# Side-chain choices in a minibinder for ribosomal protein bS6

The target was small ribosomal subunit protein bS6 from Bacillota.

Target sequence: MNKYETMFILKPELEEEAYDTLVERFKGILEGEGAEVTNVNRMGRRKLAYEVKKKFNEGYYVLFNYTGESRATDELERNFRISDDVIRYLFVKEEE

Starting binder: SPEYRRLEREFGKALEKLHIALMKKLQGDKELQDRVEAVVHRFEKMELSAEQLREQIAKHRDLHERIEAGADPAEKLEEFRRHVEELEQ

Predicted structure:
């Protein structure tokens, strides 16, 4: 069991209901791989300093803290890569 | 070069850890969080030499350690900003 953080950034033009749906979907992906999501922090819209991947200058930031095996992180990362709504993501494995 | 690629990966990891740490510690201060984003972006745009990468890896790890140890995140953000400004000179 490892402790992870992920901060991912969603398209800024989505409606609030869409953000709710995406957050629950990504949380469900982690849980489906046996991870426990310990914190969900919807930080909201923030300015991006400049163009990211898809030429956005704003994004909707979400932070998850979770515990699980590396396969949960791998599966979530795979889902981020194929999602049109995720413009950026980072993963950090917390050290004990 | 393989060594350069290794340094780029290490730089990216150190930057990502510091990025998340600052965003967490400055939650509730939208203006300071926006400044974090701006400084991160400035670092990401740069083409750094191997020597600069080594230096910045060490500096970012130190800032992260201090923040995790309870240092004032606004003060560390100013140090973070100064580091990128120095590289831009």

All structures and binding effects described here came from computation rather than experiment.

## 1. Glu16Ile/Gln33Ala

In the starting binder, the first baseline, Glu16 on helix 1 rested against target Leu90, and Gln33 on helix 2 hydrogen-bonded to target Arg46. Under Glu16Ile/Gln33Ala, predicted affinity held steady, and the baseline was kept.

Ile16 touched target Leu90 and Val92. Ala33 only grazed target Arg46, which gained a backbone hydrogen bond with binder Gln27 and no longer sat near the like charge of binder Lys30. Gains and losses may have cancelled.

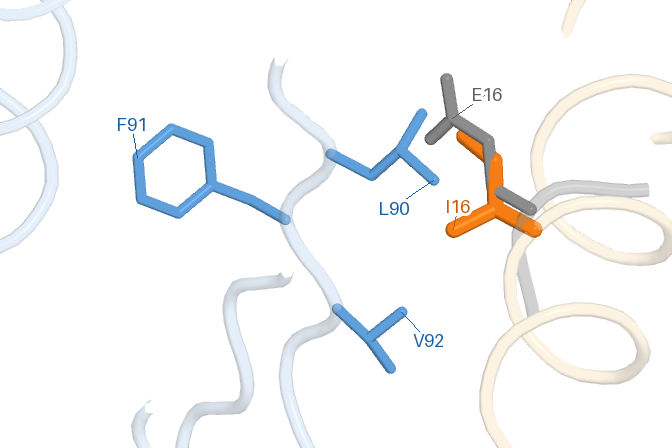
Glu16Ile near target Leu90 and Val92, with the old side chain gray, the new one orange and target residues blue. Each close-up shows one of several predicted models, with close polar atoms joined by dashes; the text follows the consensus of the predictions, so the two can differ.

## 2. Asp34Glu

Asp34, on helix 2, lay against target Lys47. The predicted interaction benefited from Asp34Glu, and this candidate became the baseline.

Glu34 kept that contact and added a hydrogen bond to the same lysine's backbone. The extra methylene probably let the carboxylate reach it more comfortably.

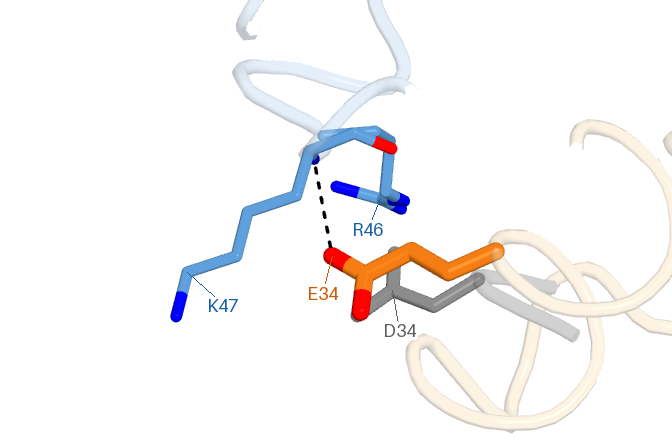
Asp34Glu beside target Arg46 and Lys47.

## 3. Lys17Arg/Glu65Arg

Lys17, on helix 1, touched target Val92, while Glu65, on helix 3, had no lasting target contact. Modelled binding after Lys17Arg/Glu65Arg improved, and both mutations were carried forward.

Arg17 still touched target Val92, adding a hydrogen bond to the backbone of target Lys93 and a salt bridge with target Glu95. Arg65 found no consistent partner. Arginine's broad guanidinium can serve several acceptors, making position 17 the likelier contributor, although the two mutations were not separated.

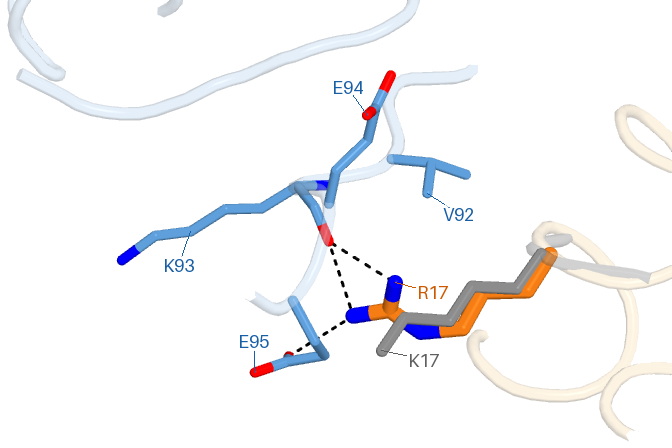
Lys17Arg with target Val92, Lys93 and Glu95.

## 4. Gln27Phe

Gln27, in the loop after helix 1, hydrogen-bonded to target Asn41. Under Gln27Phe, computed affinity went down.

The ring leaned on target Asn41 and Met43 without the hydrogen bond. Elsewhere, binder His19 lost its packing against target Leu90, as did binder Lys24 against target Glu5, suggesting that the bulky ring shifted helix 1.

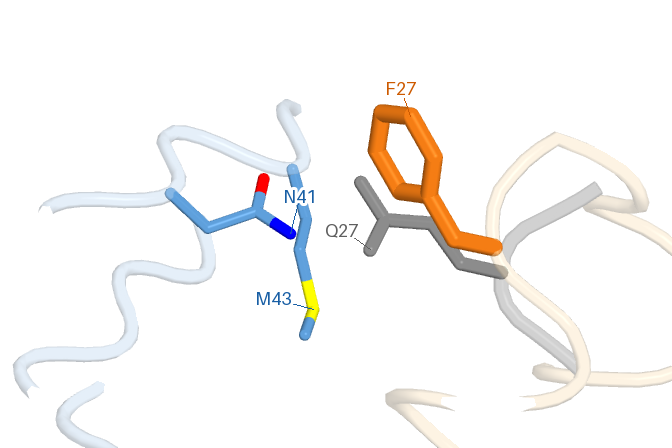
Gln27Phe beside target Asn41 and Met43.

## 5. His19Trp

His19, on helix 1, sat against target Met7 and Leu90. The predicted interaction with the His19Trp variant suffered badly.

No reliable bound arrangement emerged, so new contacts could not be assigned. The site may lack room for a ring larger than histidine's.

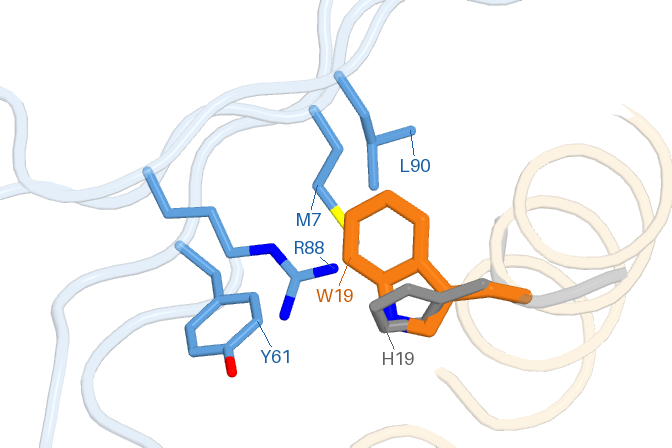
His19Trp laid onto the baseline's pose, near target Met7, Tyr61, Arg88 and Leu90.

## 6. Ile20Arg

Ile20, on helix 1, nestled among target Glu5, Met7, Leu90 and Val92. Expected binding after Ile20Arg was greatly reduced.

This candidate could not be placed on the target with confidence. Burying a long, charged side chain in a mostly nonpolar patch was probably too costly.

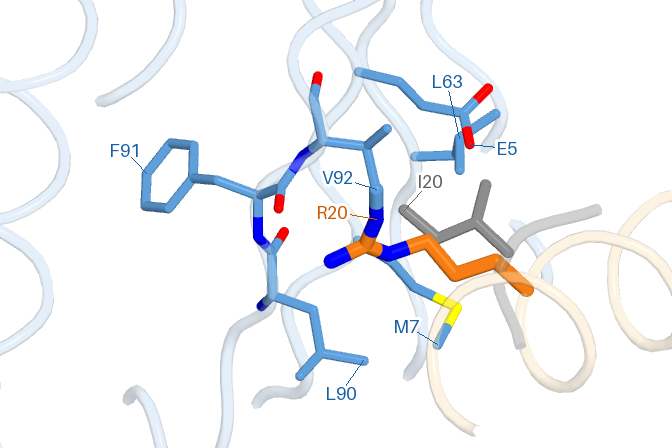
Ile20Arg among target Glu5, Met7, Leu90 and Val92.

## 7. Lys30Phe/Glu44His

On helix 2, Lys30 lay against the similarly charged target Arg46, and Glu44 formed a salt bridge with target Arg88. Under Lys30Phe/Glu44His, predicted affinity stayed about level, and neither mutation was kept.

Phe30 met target Arg46 without repulsion, His44 only brushed target Arg88, and binder Ile20 gained contact with target Leu63. Relieving the repulsion may have offset the lost salt bridge, or neither mattered much.

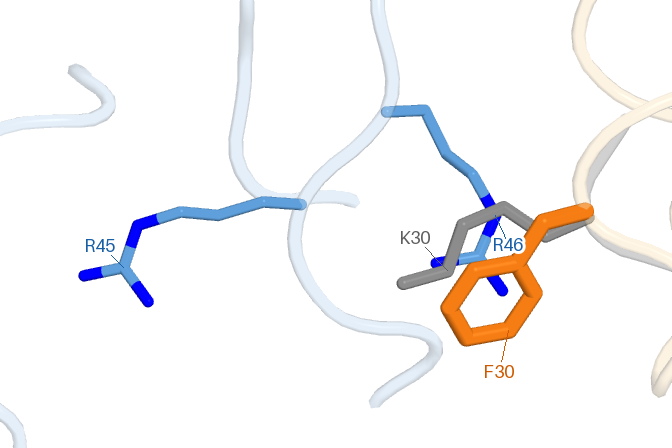
Lys30Phe beside target Arg45 and Arg46.

## 8. Glu44Val

This candidate changed only binder Glu44, the partner of target Arg88. The modelled interaction suffered severely.

The resulting complex was too uncertain to interpret. Since histidine had been tolerated here alongside Phe30, losing the salt bridge may not be the whole explanation. Valine's branched, nonpolar side chain may suit both the helix and its charged surroundings poorly.

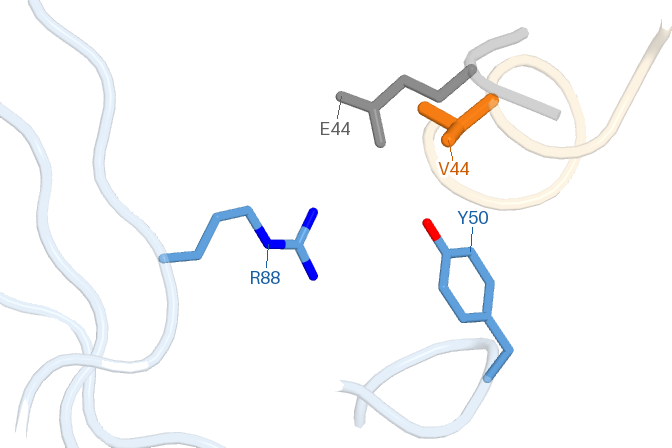
Glu44Val near target Tyr50 and Arg88.

## 9. Gln27Met/Glu34Asp

Binder Gln27 hydrogen-bonded to target Asn41, and binder Glu34 to the backbone of target Lys47. Computed binding after Gln27Met/Glu34Asp was sharply reduced.

Met27 traded its hydrogen bond for packing against target Asn41 and Met43, as phenylalanine had. Asp34 retained the backbone bond this time, so that bond's presence alone could not explain glutamate's earlier advantage. Both mutations plausibly contributed.

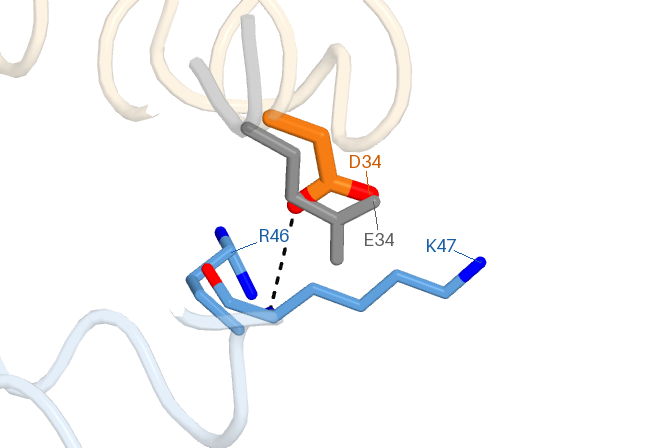
Glu34Asp beside target Arg46 and Lys47.

## 10. Glu37Ile

Glu37, on helix 2, touched and hydrogen-bonded to target Tyr61. Under Glu37Ile, predicted affinity went up substantially, and the mutation joined the baseline.

Ile37 fitted against target Arg46, Leu48 and Tyr61. A nonpolar side chain probably suited the leucine, the tyrosine ring and the arginine's carbon stem better than a carboxylate, whose hydrogen bond may not have repaid the cost of shedding water.

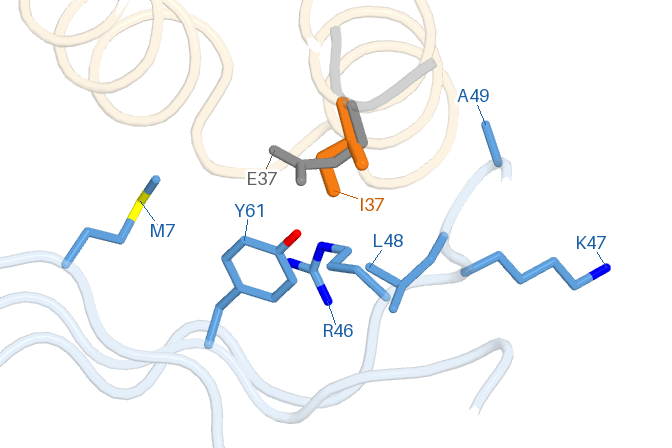
Glu37Ile among target Arg46, Leu48 and Tyr61.

## 11. Met23Tyr

Met23, on helix 1, contacted target Met7, Met43 and Tyr61. The computed interaction with the Met23Tyr variant suffered greatly.

Tyr23 had the same neighbours, so the contacts did not explain the loss. A rigid ring might fit less well than flexible methionine.

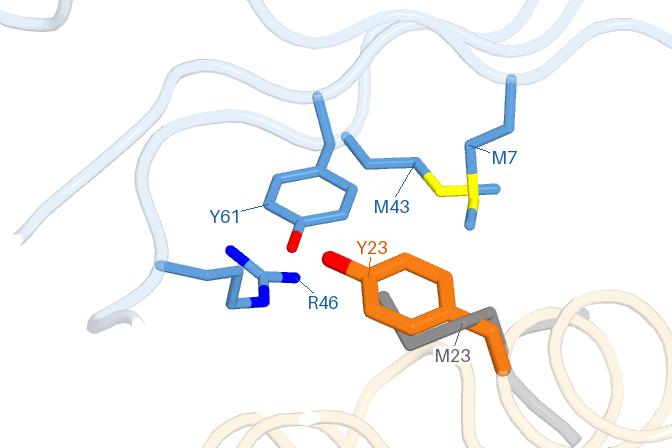
Met23Tyr among target Met7, Met43 and Tyr61.

## 12. Met23Leu/Gln27His

This pair altered binder Met23, in that same patch, and binder Gln27, the partner of target Asn41. Predicted binding after Met23Leu/Gln27His was much weaker.

Leu23 preserved methionine's contacts, while His27 hardly reached target Asn41. Leucine's branching, histidine's ring or both could have been responsible.

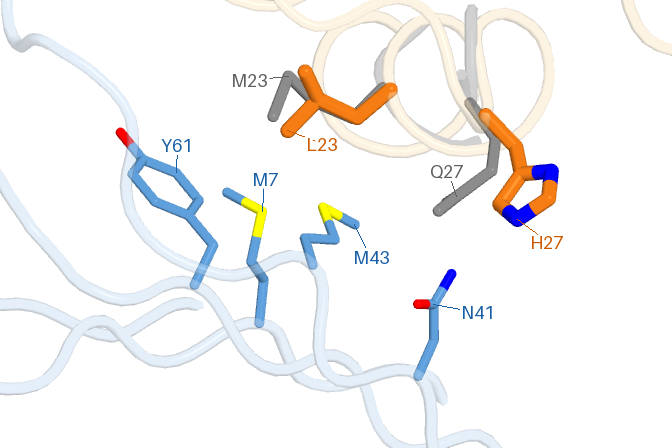
Met23Leu/Gln27His with target Met7, Asn41, Met43 and Tyr61.

## 13. Ile20Met/Glu34Ala

Binder Ile20 occupied the patch around target Met7 and Leu90. Binder Glu34 lay along target Arg46 and Lys47, bonding to the latter's backbone. Under Ile20Met/Glu34Ala, modelled affinity fell steeply.

No dependable binding mode was found. Methionine may have matched the patch poorly, and alanine cannot form a side-chain hydrogen bond, but their effects could not be separated.

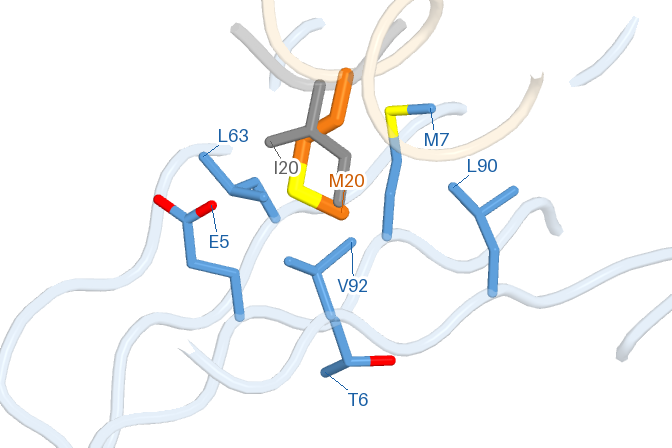
Ile20Met among target Glu5, Met7, Leu90 and Val92.

## 14. His19Tyr

In the current baseline, binder His19 touched only target Met7. The predicted interaction suffered heavily with His19Tyr.

As with tryptophan, the binder's placement became uncertain, again suggesting limited room or a need for histidine's particular polarity.

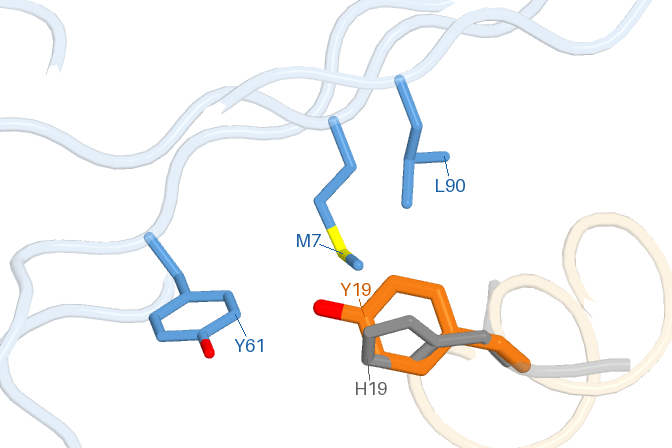
His19Tyr laid onto the baseline's pose, near target Met7, Tyr61 and Leu90.

## 15. His19Tyr/Lys30Arg

Here His19Tyr, beside target Met7, was paired with Lys30Arg, beside target Arg46. Expected binding was again greatly reduced.

No convincing complex formed. Arginine retained the positive charge at position 30 and evidently did not compensate for the tyrosine.

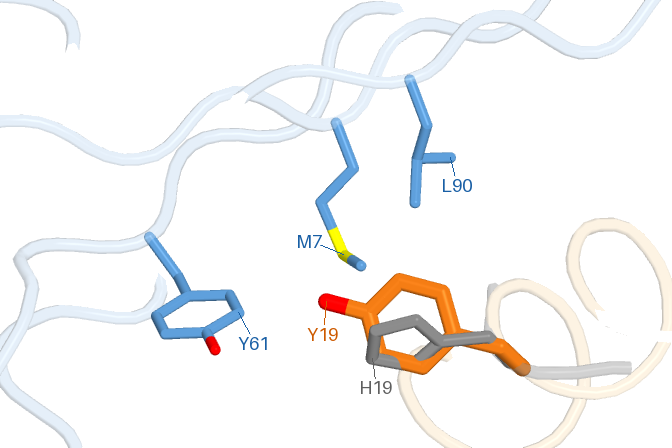
His19Tyr from the double mutant, overlaid on the baseline's pose near target Met7, Tyr61 and Leu90.

## 16. Glu16Gln/Gln27Ser

Binder Glu16 rested on target Leu90, and binder Gln27 bonded to target Asn41. Under Glu16Gln/Gln27Ser, computed affinity held steady, leaving the baseline unchanged.

Gln16 kept its contact, while Ser27 scarcely met target Asn41. The hydrogen bond therefore looked dispensable, at least in this pairing, and earlier losses involving position 27 may have owed more to bulk or nonpolar character.

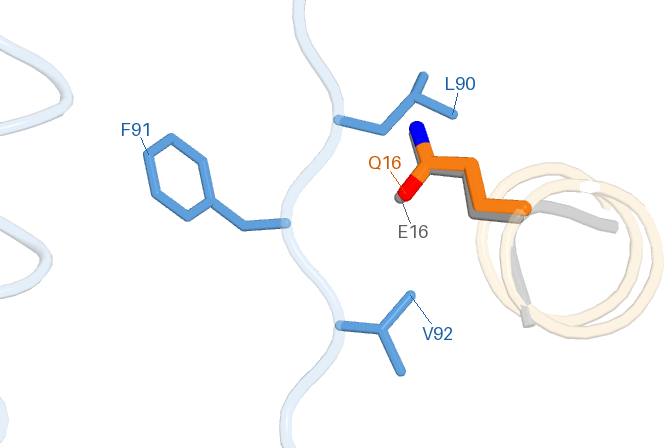
Glu16Gln near target Leu90 and Val92.

## 17. Arg17Leu

Binder Arg17 engaged target Val92, Lys93 and Glu95. The predicted interaction with the Arg17Leu variant suffered.

Leu17 kept only the contact with target Val92, and binder Ile20 lost touch with target Glu5. This supported the inference that arginine's hydrogen bond and salt bridge were useful.

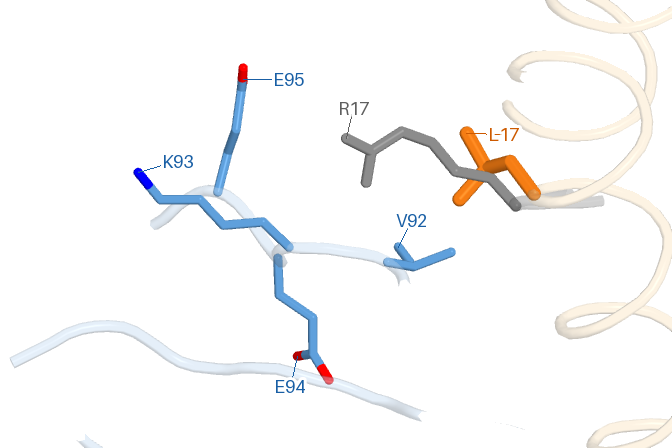
Arg17Leu with target Val92, Lys93 and Glu95.

## What the target wants from a binder

Candidate 10 was the best overall, carrying Lys17Arg/Asp34Glu/Glu37Ile/Glu65Arg. It was predicted to bind far better than the start, with a confidently modelled interface.

Final binder: SPEYRRLEREFGKALERLHIALMKKLQGDKELQERVIAVVHRFEKMELSAEQLREQIAKHRDLHRRIEAGADPAEKLEEFRRHVEELEQ

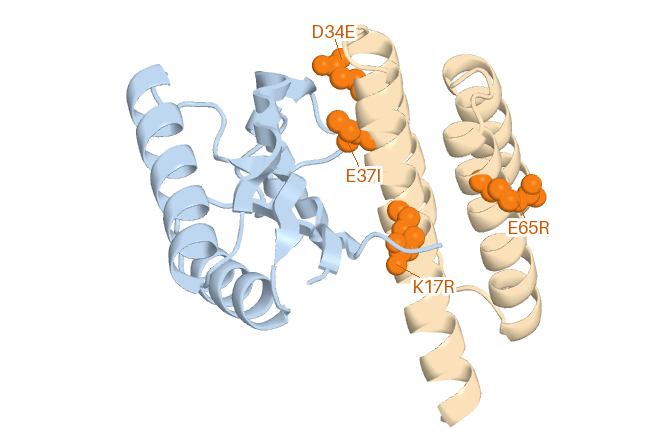
The final complex, with the target pale blue, the binder pale orange and side chains that differ from the start as orange spheres.

The predictions favored nonpolar packing on the target's strands, supported by polar contacts. On binder helix 1, that meant His19, Ile20 and flexible Met23 around target Met7, with Arg17 reaching target Lys93 and Glu95. On helix 2, it meant hydrophobic Ile37 against target Leu48 and Tyr61, the longer acid Glu34 at target Lys47, and a polar residue such as Glu44 near target Arg88.

Binder positions 16, 30 and 33 appeared more permissive, though only in paired mutations. The predictions favored avoiding larger rings at 19, arginine at 20, tyrosine at 23, bulky nonpolar residues at 27, leucine at 17 and valine at 44.